# Reading a nanobody interface on a Streptomyces ester cyclase

A leucine in the first helix of this Streptomyces ester cyclase lay at the heart of the binding site, surrounded by framework and loop residues of a nanobody. The site continued onto strands on either side.

Target sequence: MEGLRVVRVLKDAFPDLKINVQDMFSVGDKVTVLVHFQGTHQGAFQQFEATGRQVSYRSIEVYRIEGDKIAEEWVAPDMLSLMQQISTGH

Starting nanobody: QVQLVETGGGSVQAGDSLTLSCAASERISNIFLMGWYRQVPGKEREPVAALYIAINATNYADSVEGRFTISRDNAKNTMYLRMSSLKPEDTAVYYCAAFVLRRGGDLDFYWGQGTQVTVSS

Predicted structure:
Amino acid sequence: MEGLRVVRVLKDAFPDLKINVQDMFSVGDKVTVLVHFQGTHQGAFQQFEATGRQVSYRSIEVYRIEGDKIAEEWVAPDMLSLMQQISTGH
Amino acid sequence: QVQLVETGGGSVQAGDSLTLSCAASERISNIFLMGWYRQVPGKEREPVAALYIAINATNYADSVEGRFTISRDNAKNTMYLRMSSLKPEDTAVYYCAAFVLRRGGDLDFYWGQGTQVTVSS
């Protein structure tokens, strides 16, 4: 469920959102995905109104699979980098 | 250009089963994520079931786990939500959605028009 929620939130805040899967591999019952996000801050995001700044950040996502289902997920987006880019243009 | 159309909604009794369909107007390549949301009046749309295309896996909201099953028929450009053991709290408008990756990583988003599901006690 988190994936549908997060992508909707990001698309609302970054209408030009680009997503690139940079790497993906499986070991045992786990799938690891390296994903890169880019966009322009043109909608509200958390406590910030649109700033017009361009952002680029990565996320590491690990999914444990049982049958056809995601049984667990660990998602580690680089939120510090994202928030720094929104707030300071860094 | 792509349209999503939900069908299969209706009124049923608690404990019944119902299957929703979401048909695309044309074949969609490069779907990244697709699934179902639902909305109760006065509340925001919430995700219910997801199909993660890139990793070929499904995920469900805790409230429907074990009762709902999402599936896809690529030949018919159709996604399904099979709902069993329906409860009155499953009453909502159900929307299908698709997130499609285009060349250059651009992400397009499509909603359906929604279909009402009403579950009476």
């Amino acid at each position: 469920m988190e994936g549908l929620r997060v992508v909707r939130v990001l698309k609302d805040a970054f209408p030009d959102l680009k997503i690139n899967v940079q790497d993906m591999f499986s070991v045992g019952d786990k799938v690891t995905v390296l994903v890169h996000f880019q966009g322009t801050h043109q909608g509200a995001f958390q406590q910030f109104e649109a700033t017009g700044r361009q952002v680029s950040y990565r996320s590491i996502e690990v999914y444990r699979i049982e049958g056809d289902k995601i049984a667990e997920e660990w998602v580690a987006p680089d939120m510090l980098s994202l928030m720094q880019q929104i707030s300071t243009g860094h | 250009q792509v349209q999503l159309v939900e069908t299969g909604g209706g009124s049923v009794q608690a404990g019944d089963s119902l299957t929703l369909s979401c048909a695309a107007s044309e074949r969609i390549s490069n779907i990244f994520l697709m699934g179902w949301y639902r909305q109760v009046p006065g509340k925001e749309r919430e995700p219910v079931a997801a199909l993660y295309i890139a990793i070929n896996a499904t995920n469900y909201a805790d409230s429907v786990e074990g009762r709902f099953t999402i599936s896809r028929d690529n030949a018919k450009n159709t996604m399904y939500l099979r709902m069993s053991s329906l409860k009155p709290e499953d009453t909502a408008v159900y929307y299908c959605a698709a997130f499609v990756l285009r060349r250059g990583g651009d992400l397009d988003f499509y909603w359906g028009q929604g279909t009402q599901v009403t579950v009476s006690s």

All structures and binding effects described here were computed, not measured. Numbering runs sequentially along each chain, rather than following an antibody scheme. Substitutions always refer to the nanobody, and each variant was built on and compared with the template, the best design up to that point.

## 1. N59->G, G104->A, L107->F

This variant was predicted to bind far worse, and it could not be placed reliably on the target. In the template, CDR2's N59 rested on target I70, while CDR3's G104 only grazed target K18 and N20. Nanobody L107 lay against target L17 and I19, its backbone hydrogen-bonded to K11 and L17. A rigid ring may have disturbed that arrangement, but the substitutions were not tested separately.

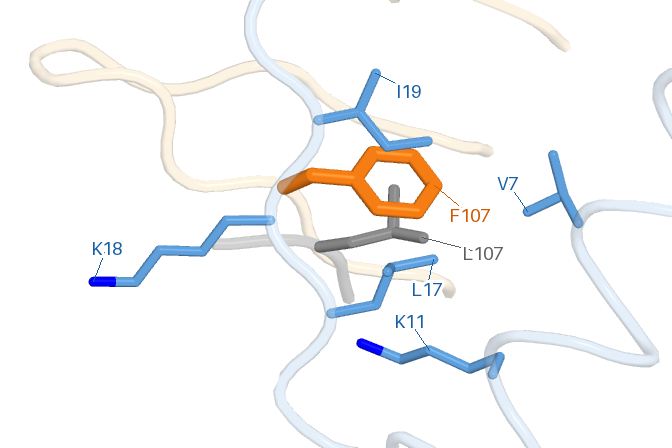
L107->F near target K11, L17 and I19, with the old side chain gray, the new one orange and target residues blue. Each close-up shows one of several predicted models, with close polar atoms joined by dashes; the text goes by what most predictions agree on, which may be fewer bonds.

## 2. A57->Y, N59->L

This mutant was expected to bind much less avidly than the template. Both original CDR2 residues touched target I70, and between them nanobody T58 made backbone hydrogen bonds to target D68 and I70. No dependable binding geometry emerged, perhaps because the new side chains crowded this close backbone pairing.

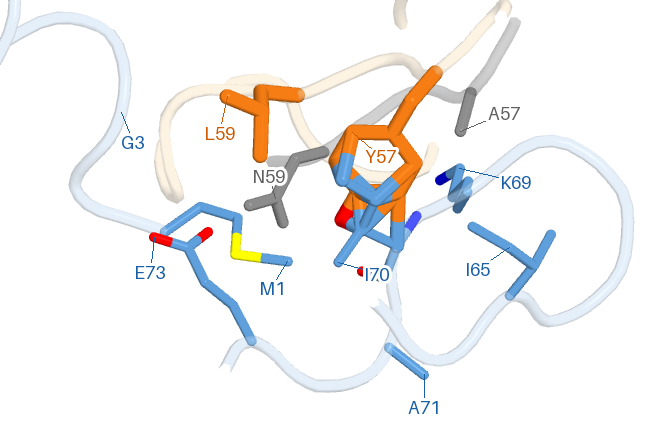
A57->Y and N59->L near target M1, K69 and I70.

## 3. L33->V, D106->T, L107->A

The prediction was that this variant probably bound much less strongly, and its position was uncertain. CDR1's L33 had covered target L4 and V7, and CDR3's D106 had formed a salt bridge with target K18. Shortening both leucines while removing that charge plausibly cost hydrophobic and electrostatic contact together.

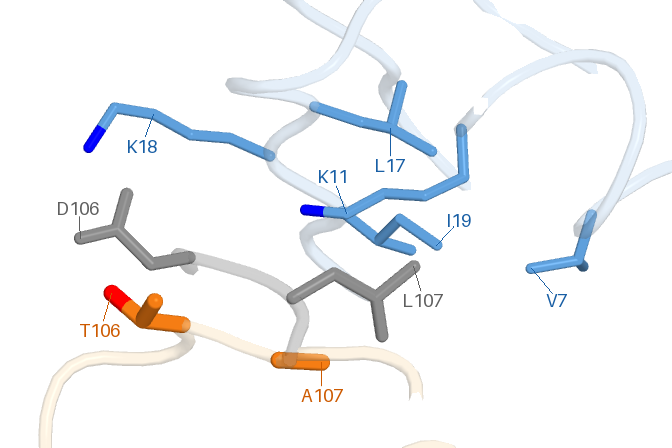
L107->A and D106->T, overlaid on the template's pose, near target L17, K18 and I19.

## 4. G105->D, L107->S

Predicted affinity was far lower than the template's, with no trustworthy complex to inspect. CDR3's G105 had paired its backbone with target I19. Aspartate restricts a backbone more than glycine does, and serine is a small, polar replacement for a leucine resting on target L17 and I19. Either could have loosened the loop.

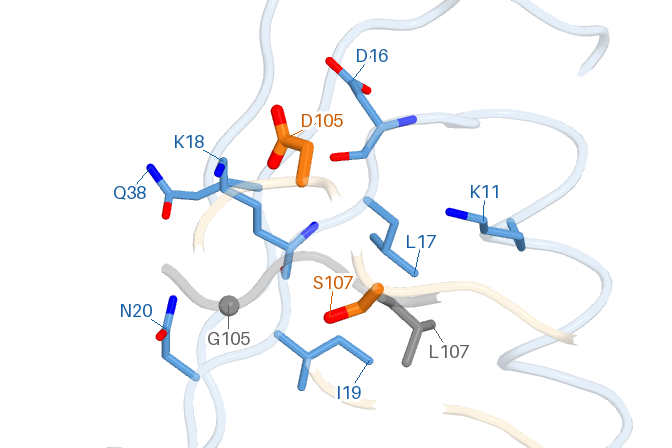
L107->S and G105->D, superimposed on the template's pose, near target L17, K18 and I19.

## 5. L33->Y, M34->V, L107->Y

This variant was modelled to bind far worse and found no convincing placement. CDR1's M34 had scarcely reached target L4, whereas both leucines had sat directly on the target's aliphatic side chains. Tyrosines may have been too bulky there, although changing the typically buried M34 could also have mattered.

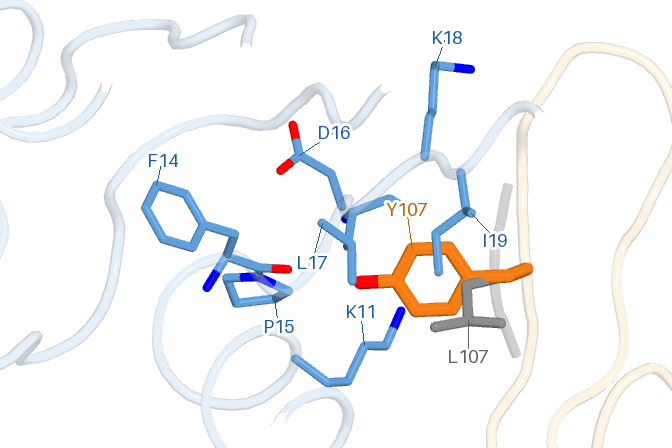
L107->Y, laid onto the template's pose, near target K11, L17 and I19.

## 6. G105->F, D106->W

This mutant was expected to bind about as avidly as the template. Position 105 traded its backbone pairing with target I19 for hydrogen bonds to N20 and V21, and also leaned on V21. Nanobody W106 gave up the K18 salt bridge but spread across target K18, I19, N20 and Q38.

Elsewhere, nanobody F32 moved from target I19 to V21, and Y37 and E44 reached target R8. Nanobody A50 lost target L4, and Y52 lost its bond to target G3. Gains and losses apparently cancelled, and the starting design remained the template.

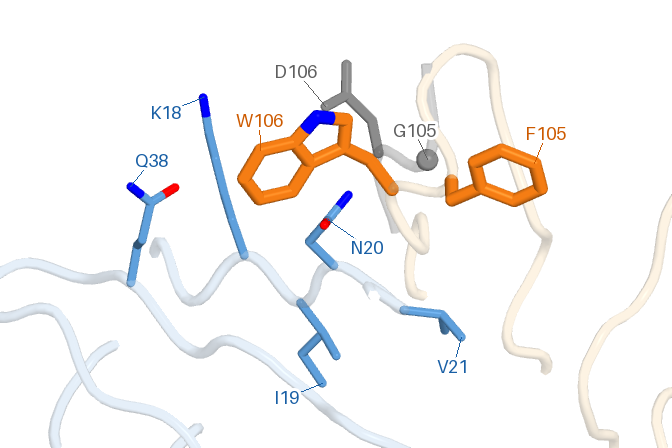
D106->W and G105->F near target K18, I19, N20 and V21, with the old binder laid onto the new pose.

## 7. Y52->F, N59->Y, F99->I

This variant probably bound much less strongly, according to the prediction, and its orientation was unresolved. CDR2's Y52 had touched target G3 and I70 and hydrogen-bonded to the G3 backbone, while CDR3's F99 had covered target L4, V7 and R8. Losing a hydroxyl, enlarging position 59 and removing a ring from the helix were all plausible costs.

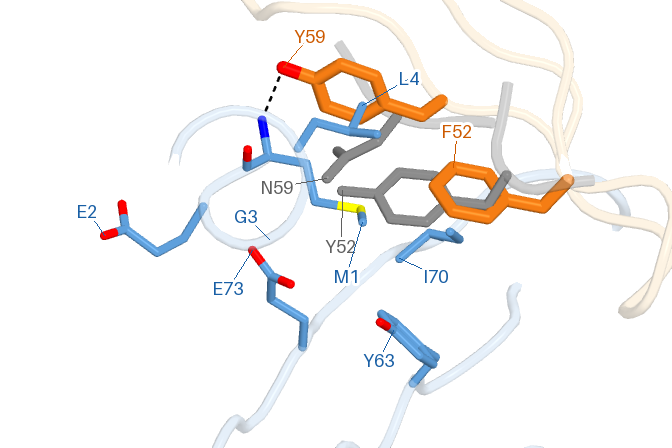
Y52->F and N59->Y near target G3, L4 and I70.

## 8. N59->E, F99->Y

Predicted affinity was higher, and this variant became the template. Nanobody E59 kept the contact with target I70, added one with M1 and hydrogen-bonded to the M1 backbone, despite approaching the like-charged target E73. Nanobody Y99 lay against target I19 instead of L4, V7 and R8. The new bond at the target's N-terminus may have helped, but neither substitution could be credited alone.

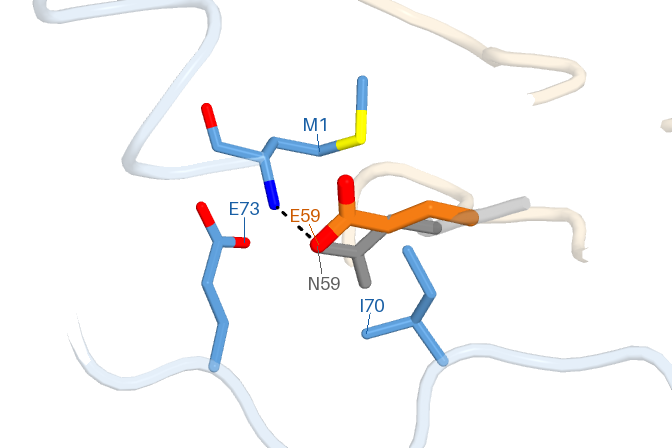
N59->E with target M1, I70 and E73.

## 9. F32->Y, E59->G

This variant was predicted to bind about as well, and the template was kept. CDR1's F32 had rested on target M24 in this template, whereas Y32 met I19. Nanobody G59 only brushed target M1, surrendering glutamate's hydrogen bond but also its proximity to target E73. Those effects may have offset each other.

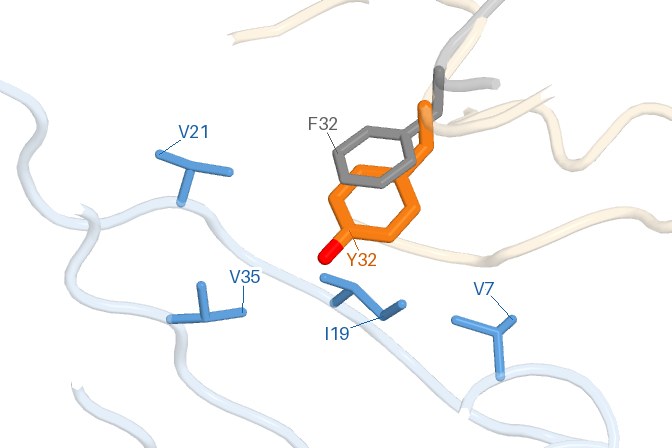
F32->Y near target V7, I19 and V21, with the old binder superimposed on the new pose.

## 10. T58->Y, F109->W

This mutant was expected to bind far less avidly, and no reliable complex was obtained. CDR2's T58 had paired with the backbone of target D68 and I70 and made a further bond to the D68 backbone. CDR3's F109 had lain against target K11. Either larger side chain might have pushed the partners apart.

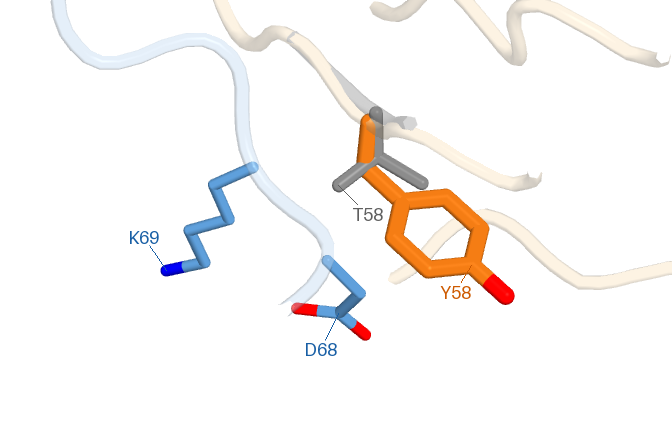
T58->Y, overlaid on the template's pose, beside target D68 and K69.

## 11. L33->I, F109->L

By the prediction, this variant probably bound more strongly, and both substitutions were carried forward. Their own contacts did not explain the gain: nanobody I33 only skimmed target L4 and V7, and L109 only skimmed R8 and K11. Elsewhere, nanobody Y52 and E59 gained hydrogen bonds to the backbones of target L4 and E2, respectively, and Y99 reached L4. The helix may have settled more comfortably against the nanobody.

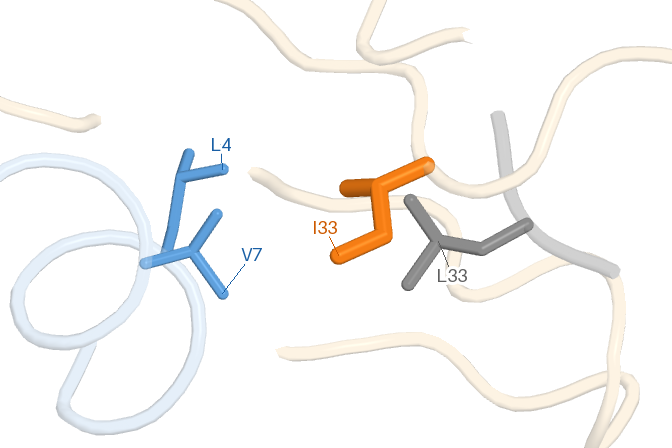
L33->I beside target L4 and V7.

## 12. Y52->S, G105->K, L107->H

Computed affinity was far lower than the template's, and the binding mode was uncertain. Serine lacked the reach of nanobody Y52, which had touched target G3 and I70 and bonded to the L4 backbone. Lysine brought positive charge near target K18, and histidine put a polar ring where leucine had met target I19. Any of these could have contributed.

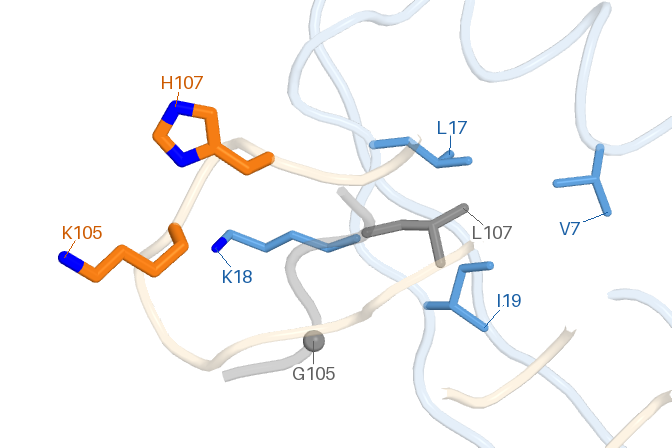
L107->H and G105->K, laid onto the template's pose, near target L17, K18 and I19.

## 13. E59->N, L101->Y

This variant was predicted to bind far worse and could not be positioned dependably. Nanobody E59 had touched target M1 and bonded to the E2 backbone, while CDR3's L101 had rested on target I19. Asparagine had been accommodated in the starting design, which cast some suspicion on the tyrosine, though the surrounding sequence had since changed.

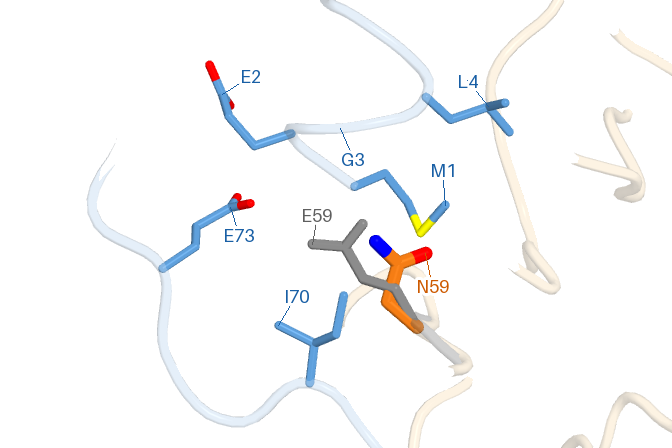
E59->N, superimposed on the template's pose, near target M1, E2 and E73.

## 14. A57->G, Y99->W, L109->D

This mutant was expected to bind much as the template did, and it was not retained. Nanobody G57 nearly lost contact with target I70, W99 shifted along the helix from target L4 and V7 to V7, R8 and K11, and D109 only grazed K11. Nanobody I33 gained contact with target L4, while Y37 and Y52 bonded to the L4 and G3 backbones, respectively. Better helix contact may have balanced a looser CDR2.

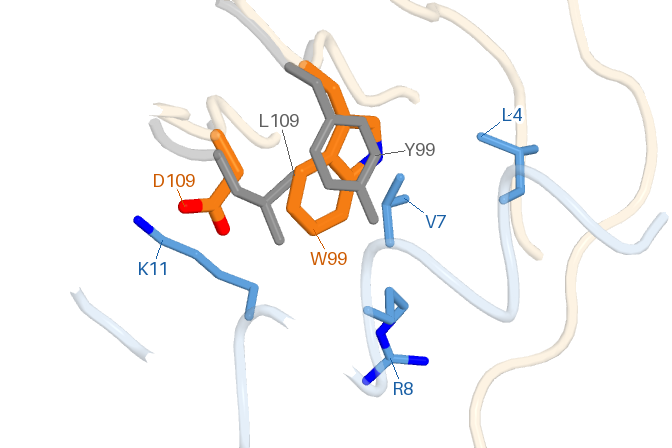
Y99->W and L109->D near target L4, V7, R8 and K11.

## 15. E59->F, D106->S

This variant probably bound much less strongly, going by the prediction, and no credible placement emerged. Phenylalanine could not reproduce glutamate's bond to the target E2 backbone and might have crowded the N-terminus. Serine removed the salt bridge with target K18 without offering the broad surface that tryptophan had.

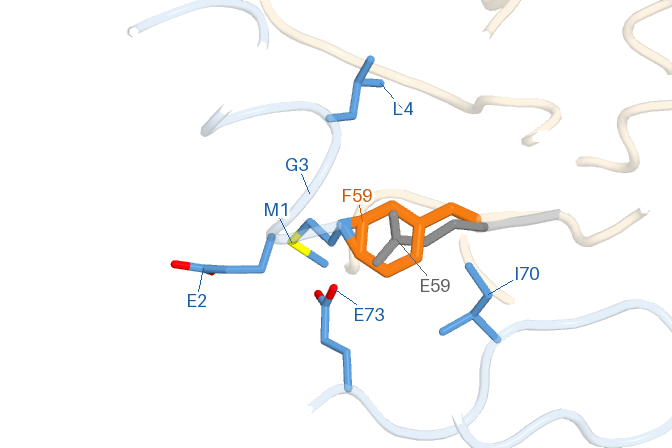
E59->F near target M1, E2, I70 and E73.

## 16. E59->G, G105->V, D108->E

Predicted affinity was higher, and this variant became the template. Nanobody V105 preserved the backbone pairing with target I19 and added contact with K18, I19 and N20, consistent with valine's preference for strands. Nanobody G59 only brushed target M1 and removed the charge near E73, while CDR3's E108, like the aspartate before it, hardly reached target K11.

Nanobody Y37 gained a bond to the target L4 backbone and contact with R8, Y52 bonded to the target M1 backbone, and L101 lost target I19. Valine offered the most direct explanation, but its effect was not isolated.

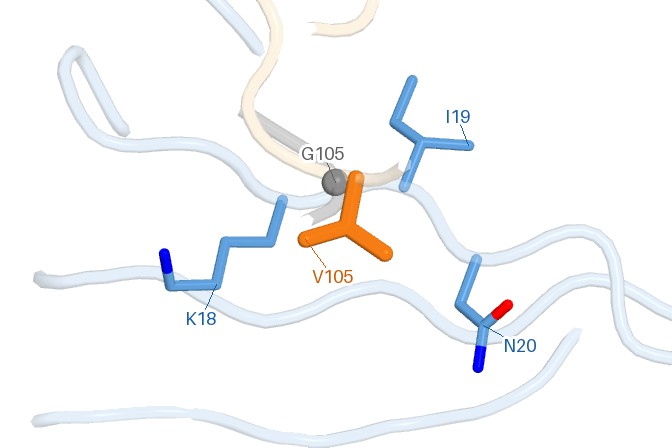
G105->V with target K18, I19 and N20.

## What the target wants from a binder

Variant 16 was the best design overall, with a confidently modelled interface and far better predicted binding than the start. It carried L33->I, N59->G, F99->Y, G105->V, D108->E and F109->L.

Final nanobody: QVQLVETGGGSVQAGDSLTLSCAASERISNIFIMGWYRQVPGKEREPVAALYIAINATGYADSVEGRFTISRDNAKNTMYLRMSSLKPEDTAVYYCAAYVLRRGVDLELYWGQGTQVTVSS

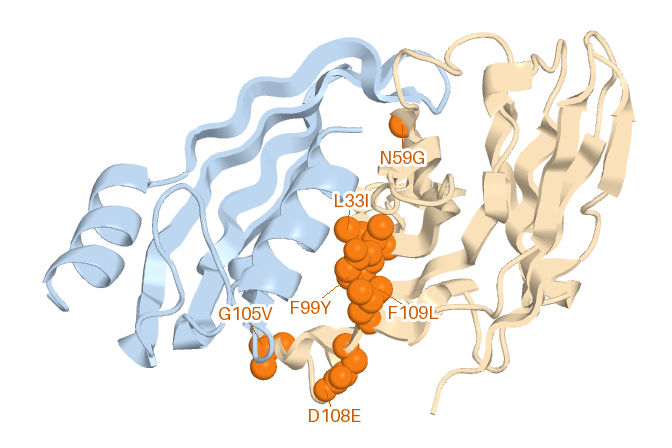
The whole final complex, with the target pale blue, the binder pale orange and side chains differing from the start shown as orange spheres.

The predictions favored enclosing target L4 with nanobody Y37, P47, A50 and an aromatic residue at 99, with Y37 and Y52 hydrogen-bonding to the helix backbone. Nanobody W111 and L109 covered target R8 and K11.

On one flank, they favored a small residue at nanobody position 57, T58 paired with target D68 and I70, and glycine or glutamate at 59. Nanobody I55 supplied hydrophobic contact with target V31 and Y63, and E65 formed a salt bridge with target K69. On the other flank, they favored nanobody V105 along the target I19 strand, D106 opposite target K18, and L107 against target L17 and I19, with F32 covering target I19 and V21.

The predictions argued against replacing nanobody L107 or Y52, putting large hydrophobic side chains at 57 to 59, charging position 105, or placing a small neutral residue at 106. Every such variant fared far worse computationally, but each carried other substitutions too, so these cautions remain inferences.